# Reading a Binding Interface One Swap at a Time: An Antibody Fv Against Cmr5

The target is Cmr5 from Lentisphaerota, a small protein of the type III-B CRISPR machinery. Every structure and every outcome below is a computational inference; nothing here has been observed in an experiment.

Target sequence: MNLEQIRAHNALTATQNPDRRLRGEYVKKIPAMIIQNGLLGAIAFALGKKDNDYKNIFSAVLTHLSSDQIRLNLETQPEALEVFLEALAGESSAVLRAITTETLAYLNYLRRFVAKEE

Starting design, heavy and light chains: VH: EVQLQQSGAELVRPGASVKLSCTASGFTFTISSIHWVKQRPEQGLEWIGRILPSNGDTRYAPKFQDKATITADTSSNTAYLQLSSLTSEDTAVYYCTRNKIGGLPRFDYWGQGTTLTVSS VL: DIQMTQTTSSLSASLGDRVTISCRASQDVGSGVNWYQQKPDGTVKLLIYYTSELQSGVPSRFSGSGSGTDYSLTISNLEQEDIATYFCQQNYNRPLTFGGGTKLEIK

Here is the predicted structure of the unmutated complex.
Amino acid sequence: MNLEQIRAHNALTATQNPDRRLRGEYVKKIPAMIIQNGLLGAIAFALGKKDNDYKNIFSAVLTHLSSDQIRLNLETQPEALEVFLEALAGESSAVLRAITTETLAYLNYLRRFVAKEE
Amino acid sequence: EVQLQQSGAELVRPGASVKLSCTASGFTFTISSIHWVKQRPEQGLEWIGRILPSNGDTRYAPKFQDKATITADTSSNTAYLQLSSLTSEDTAVYYCTRNKIGGLPRFDYWGQGTTLTVSS
Amino acid sequence: DIQMTQTTSSLSASLGDRVTISCRASQDVGSGVNWYQQKPDGTVKLLIYYTSELQSGVPSRFSGSGSGTDYSLTISNLEQEDIATYFCQQNYNRPLTFGGGTKLEIK
């Protein structure tokens, strides 16, 4: 599979997870939040919320980023968003940019598939 | 003062198993991944695999899938590499090294290496 | 698996020289290349990550460059402590793979 197919497959799979419900209204907001406040800021925002709506979306992102097929080889844990934030805070701008770019590309597919189910 | 202290040299017979250790200090063990690397003069450096100590998740190079088992004990901050069915091809220096979770793999701290000799 | 090739297995150079060590990947590795130094005593140290990012505590006479399949490590103003073997490593795809190494000796 090529990278676009992997992004799409992982996004579709994430919408089918009964344990991590995704809501389109929240998925739509995250790309702009990342663009305006950076990936670190968006994750910190999700961690500050009482409910799991944003955390579920970032769990899907972490699951995608840990995929053997996406050519970043990130070592992530979908259930450990705080650990991921702390690790990213220590990374160079170049590494952060690479991870952010892949996150945004994946979210384009996730938005599309979640919106279809609404 | 990040340190990865590896166990001492091993001399073992073919067909046996061995378990090498790597004890971490000076950093939070559970927010890193521990990787193992094999070095032979004629083959250079080979990545064996890694473990995430926080949940025990492992990944292996296909070449080592049936040879190596990586484990970790968070109570002692120690990672282990077990090698089974030893042959002369397993004679090498074995390094443990770390990477932070959430970043691209780069091995910023290395253990001193453990020499394994498999001799009949 | 991505093969990393360092065609030069050993180099001799003089103190103060500028040395460039080359590394070629069997496919595009998206700038995901690291460089390591191994001293004669076996001590291994990260020098450069993500093609050109200098690791903290590494002297600025070390630099990295490249893109696509072709990468290099440059050591300017060579010093006695730079006697070592230098390895490139890709972190683009698993399994992570290393070049065969380039041993640097000083005349």

Residue numbers simply run along each chain as shown. The starting design sits across a target loop, roughly D68 to E79, and the helices beside it. The heavy chain does much of the work. Its R50 forms a salt bridge with target E75, its R106 does the same with target E91, and its L104 packs on target L72, L74 and V95. The light chain covers one edge, with Y50 against target A94 and V95, and R94 paired with target D68.

Each variant below is compared with the best design so far, and only a variant that scores above it passes its swaps on.

## 1. Heavy I101G + heavy R106S

Problem: What if two side chains in the third heavy loop are cut down together? Heavy I101 makes only light contact with the target, around E75 to Q77, V83 and A87. Heavy R106 holds a salt bridge with target E91.

Solution: The variant scores far below the starting design, which stays the best so far. Neither new residue is placed with confidence. Serine carries no charge to answer E91, which probably hurts, but the pair can't be separated here.

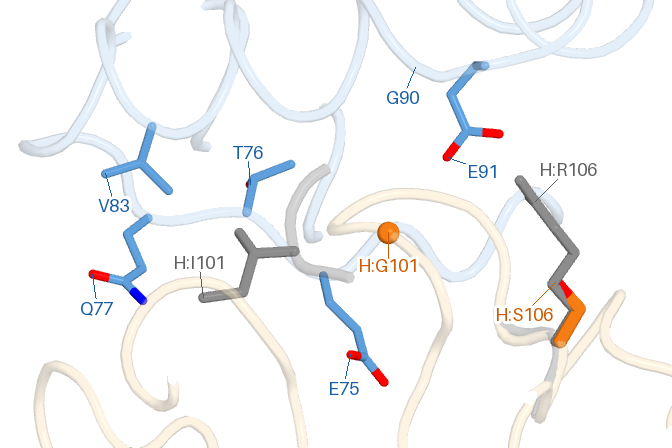
Heavy I101G + heavy R106S laid onto the earlier design's pose, with old side chains gray, new ones orange and target residues E75, T76, Q77, V83, G90 and E91 blue. Each close-up shows one of several predicted models, with close polar atoms joined by dashes; the discussion ignores those that don't recur across predictions.

## 2. Heavy G102A + light E53S

Problem: Can the third heavy loop take a methyl group while the second light loop loses an acid? Heavy G102 pairs backbone to backbone with target E75. Light E53 only grazes target S92 and A94.

Solution: This variant is predicted to destabilize the complex, and the starting design remains the best. Both new residues lack a confident position. Alanine's extra bulk may disturb the backbone pairing, though light E53S could share the blame.

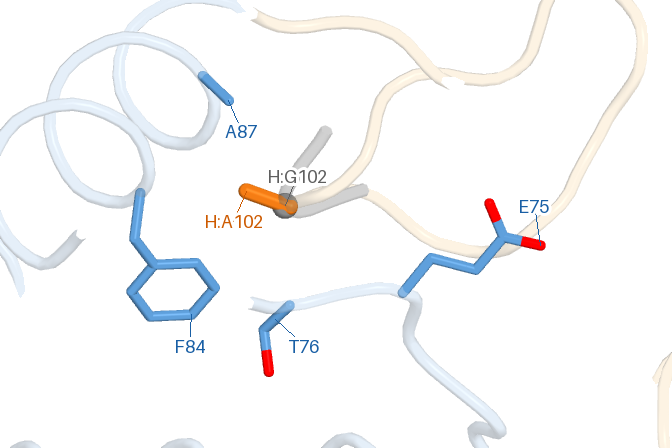
Close-up of heavy G102A near target E75, T76, F84 and A87.

## 3. Heavy R59H

Problem: Does the second heavy loop need a full positive charge near target D68? Heavy R59 packs on that aspartate and forms a salt bridge with it.

Solution: The swap scores below the starting design and is dropped. Histidine has no reliable placement in the model. It is shorter than arginine and mostly uncharged at neutral pH, so it is likely a weaker partner for an acid.

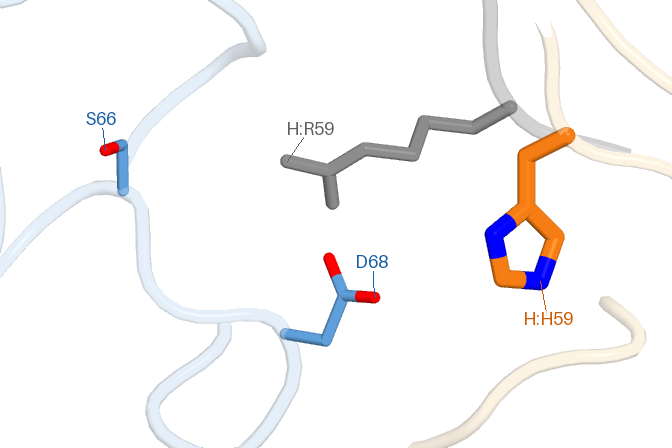
Close-up of heavy R59H near target S66 and D68.

## 4. Heavy S54Y

Problem: What does a large aromatic ring do in the second heavy loop, where small S54 hydrogen-bonds to target Q77?

Solution: The variant scores above the starting design and becomes the best design so far, so Y54 is carried forward. The hydrogen bond gives way to packing on Q77. Elsewhere, heavy I101 now packs on target E75 and the backbone of heavy L104 hydrogen-bonds to E91, while heavy H35 loses its bond to E75 and L104 its packing on L72. Tyrosine's larger surface probably helps.

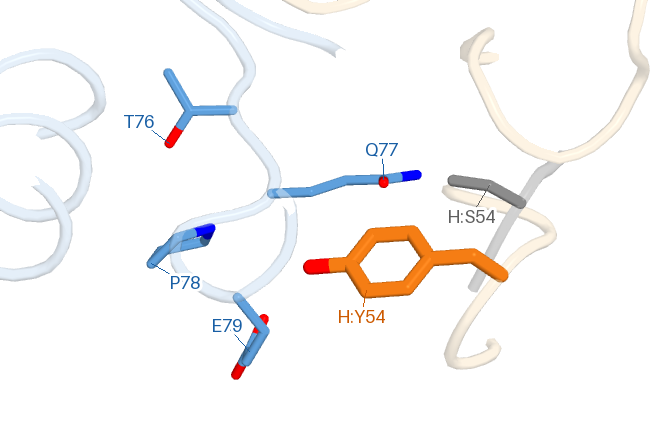
Close-up of heavy S54Y near target T76, Q77, P78 and E79.

## 5. Heavy P105I

Problem: Is proline the best fit late in the third heavy loop, where P105 packs on target N73 and L74?

Solution: Swapping it is predicted to stabilize the complex by a large margin, and I105 joins Y54 in the best design so far. Isoleucine packs on N73, L74 and E75, and pairs backbone to backbone with N73. Heavy H35 regains its bond to E75, heavy L104 its packing on L72. A likely reason is that isoleucine offers more greasy surface without proline's rigid ring.

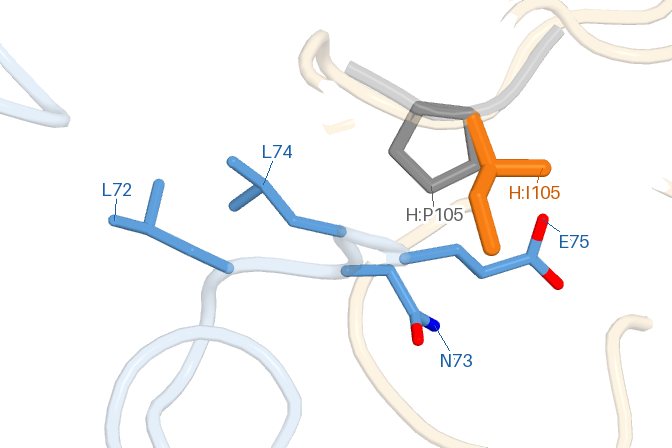
Close-up of heavy P105I near target L72, N73, L74 and E75.

## 6. Heavy R106Y

Problem: Could an aromatic side chain replace the charge at heavy R106, which forms a salt bridge with target E91?

Solution: It scores far below the best design so far, which keeps its arginine. The model finds no dependable position for Y106. Tyrosine is large but neutral, so the missing positive charge is the likely cost.

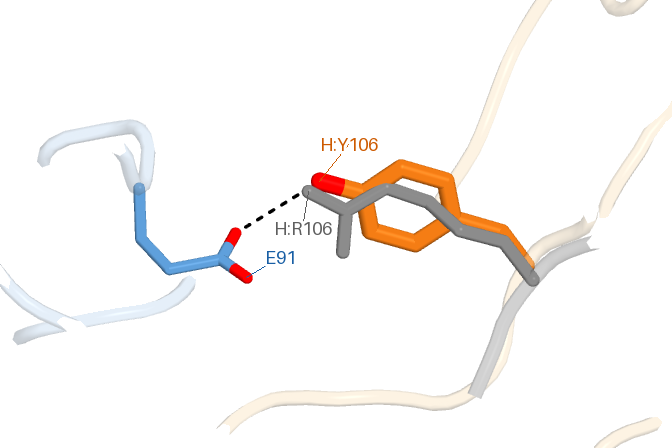
Close-up of heavy R106Y near target E91.

## 7. Heavy I101T + light Y50H

Problem: What happens when two contact residues, one per chain, become more polar? Heavy I101, in the third loop, packs on target E75, T76 and Q77. Light Y50, in the second loop, packs on A94 and V95.

Solution: The pair is predicted to destabilize the complex strongly, and neither swap is kept. T101 still packs on E75 and gains a hydrogen bond to Q77, but H50 keeps only V95. Heavy H35 also loses its bond to E75, and heavy L104 and I105 lose some packing. Reduced greasy contact may outweigh the new bond; which swap matters more is unclear.

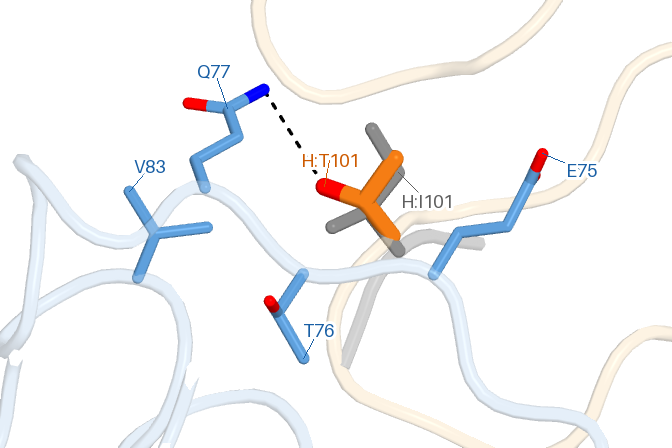
Close-up of heavy I101T near target E75, T76, Q77 and V83.

## 8. Heavy G103A

Problem: Is there room for a methyl group at heavy G103, in the third loop, which lightly touches target residues from N73 to E75 as well as A87 and E91?

Solution: The variant scores level with the best design so far, which is left unchanged. A103 makes much the same light contacts, minus E75. Yet heavy S33, H35 and N99 all lose hydrogen bonds to E75 in the model, so the contacts don't explain why the score holds.

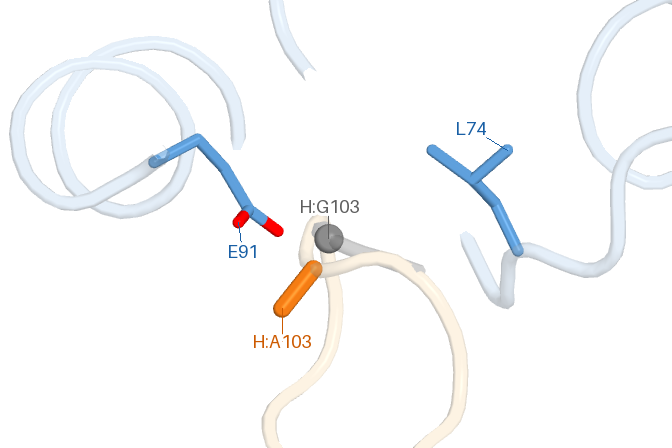
Close-up of heavy G103A near target L74 and E91.

## 9. Heavy Y54S + light R94F

Problem: What if heavy Y54, which packs on target Q77, returns to serine while light R94, in the third light loop, becomes phenylalanine? That arginine forms a salt bridge with target D68.

Solution: The variant falls far below the best design so far, which keeps both original residues. S54 hydrogen-bonds to Q77 again, and F94 packs on D68 and N73. Heavy T30, L52 and I101 each lose a contact with the target. Phenylalanine cannot answer D68's charge, a probable handicap, but the two swaps remain entangled.

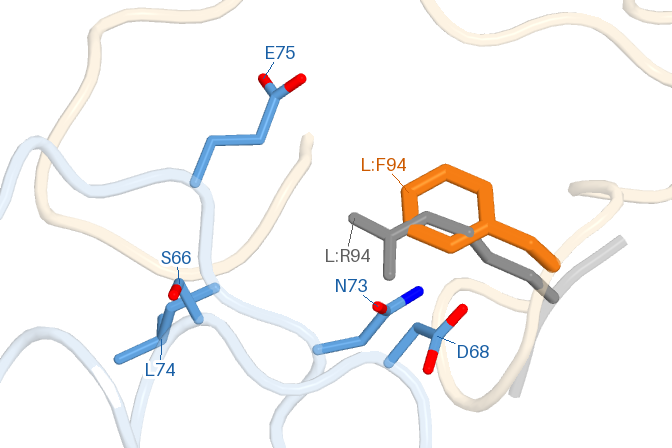
Close-up of light R94F near target S66, D68, N73, L74 and E75.

## 10. Heavy S33D + light E53M

Problem: Can an acid enter the first heavy loop while one leaves the second light loop? Heavy S33 hydrogen-bonds to target E75. Light E53 hydrogen-bonds to S92 and packs on it.

Solution: The pair is predicted to destabilize the complex severely, and the best design so far stands. Neither newcomer is confidently placed. D33 would bring a negative charge towards E75, itself negative, so repulsion is a fair suspicion, though light E53M may contribute.

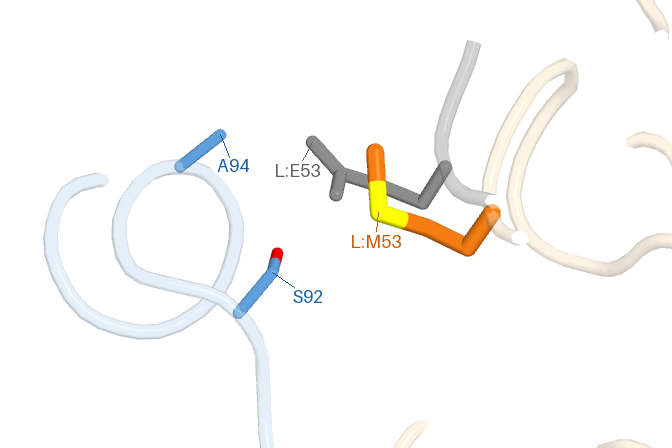
Close-up of light E53M near target S92 and A94.

## 11. Light Y92G

Problem: How much does the ring of light Y92, in the third loop, matter where it packs on target R71?

Solution: Removing it leaves the score about the same, and the best design so far keeps its tyrosine. G92 pairs backbone to backbone with R71. Light D28 gains a salt bridge with R71, and the side chain of light R94 reaches the backbone of S66. These gains may offset the lost packing.

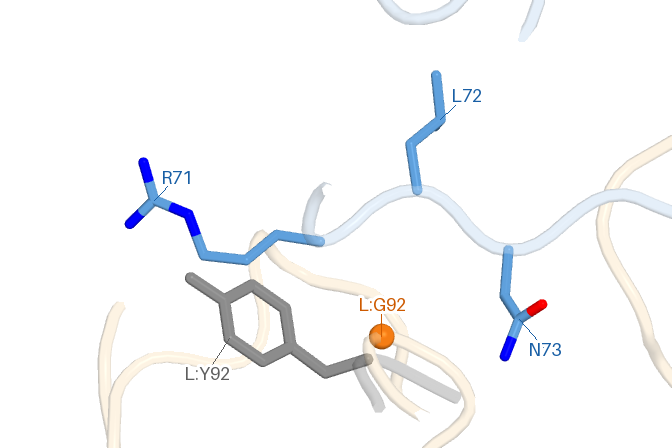
Close-up of light Y92G near target R71, L72 and N73.

## 12. Heavy G103S + light R94H

Problem: What if two third-loop positions change to small or medium polar residues? Heavy G103 touches the target only lightly, around N73 to E75, A87 and E91. Light R94 forms a salt bridge with D68.

Solution: The variant scores above the best design so far and replaces it, carrying both swaps forward. S103 hydrogen-bonds to E91. H94 packs on D68 and bonds to it through both side chain and backbone. Light Y49, Y50 and E53 gain packing on V95, A98 and A94 respectively, while heavy L104 loses its backbone bond to E91. Histidine can both pack and hydrogen-bond, which may suit D68, but credit can't be divided between the swaps.

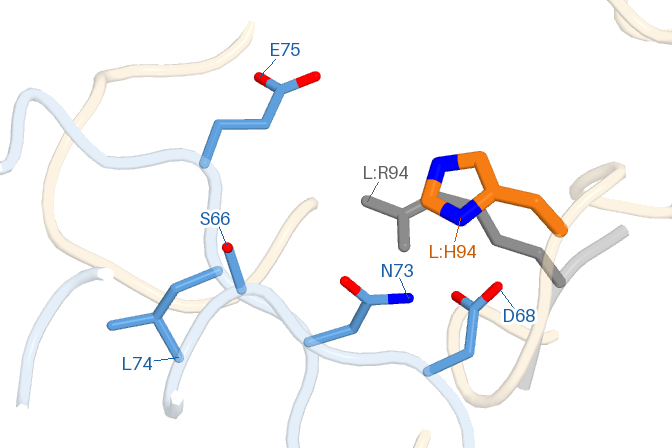
Close-up of light R94H near target S66, D68, N73, L74 and E75.

## 13. Heavy R106W

Problem: Would the largest aromatic side chain serve at heavy R106, still in its salt bridge with target E91?

Solution: The swap scores far below the best design so far and is not kept. W106 has no trustworthy placement. Like tyrosine here, tryptophan brings size but no charge, the probable shortfall beside E91.

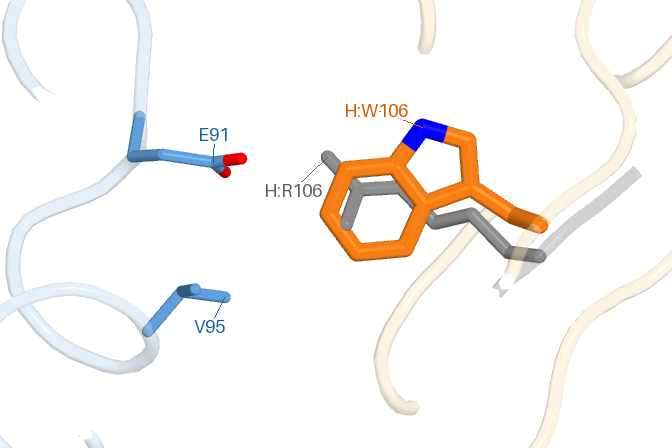
Close-up of heavy R106W near target E91 and V95.

## 14. Heavy L52I + light E53M

Problem: Can a subtle reshaping in the second heavy loop go with the loss of an acid in the second light loop? Heavy L52 packs on target E75. Light E53 hydrogen-bonds to S92 and packs on S92 and A94.

Solution: Together they are predicted to destabilize the complex by a wide margin, so the best design is unchanged. I52 only brushes T76 and Q77, and M53 only S92. Light Y49, Y50 and N93 each lose packing too. Methionine cannot replace glutamate's hydrogen bond, a plausible part of the loss.

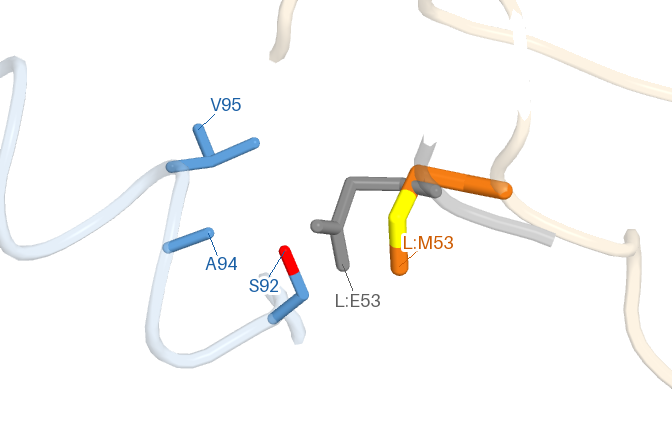
Close-up of light E53M near target S92, A94 and V95.

## The design that comes out on top

The overall best is the variant from trial 12, which carries heavy S54Y, heavy G103S, heavy P105I and light R94H. It is predicted to score far above the starting design.

Final design, heavy and light chains: VH: EVQLQQSGAELVRPGASVKLSCTASGFTFTISSIHWVKQRPEQGLEWIGRILPYNGDTRYAPKFQDKATITADTSSNTAYLQLSSLTSEDTAVYYCTRNKIGSLIRFDYWGQGTTLTVSS VL: DIQMTQTTSSLSASLGDRVTISCRASQDVGSGVNWYQQKPDGTVKLLIYYTSELQSGVPSRFSGSGSGTDYSLTISNLEQEDIATYFCQQNYNHPLTFGGGTKLEIK

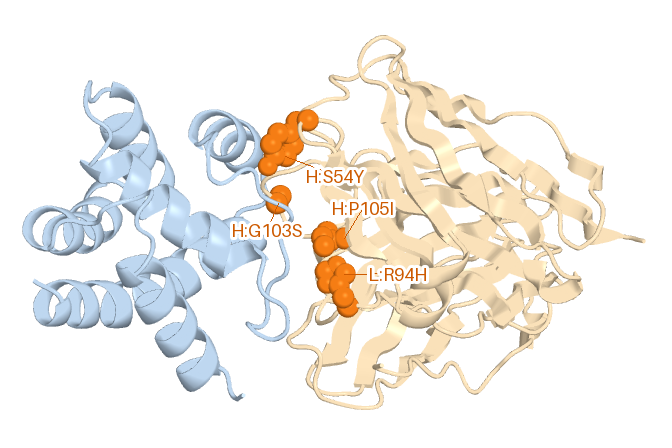
The whole final complex, with the target pale blue, the binder pale orange and the side chains that differ from the start as orange spheres.

## What this target wants from a binder

The predictions favor matching the target's acids. Heavy R106 opposite E91 is the clearest case: tyrosine and tryptophan each score far worse alone, and serine does so in a pair. Heavy R59 opposite D68 also favors arginine over histidine. At light 94, facing the same D68, histidine appears in a winning pair and phenylalanine in a losing one, so a polar side chain looks safer there.

Target E75 is the hub, met by heavy S33, H35, R50, N99 and the backbone of G102. Adding an acid nearby, or bulk at G102, looks risky, though both were tried only in pairs.

Greasy or aromatic surface is favored at heavy 105, where isoleucine beats proline, and at heavy 54, where tyrosine beats serine. Heavy I101 and light Y50 probably belong here too, but their swaps were never isolated. Keeping light E53 is prudent: every variant that lost it scored worse, always alongside another swap.

Heavy G103 and light Y92 look more forgiving, since alanine and glycine respectively leave the predicted score about the same.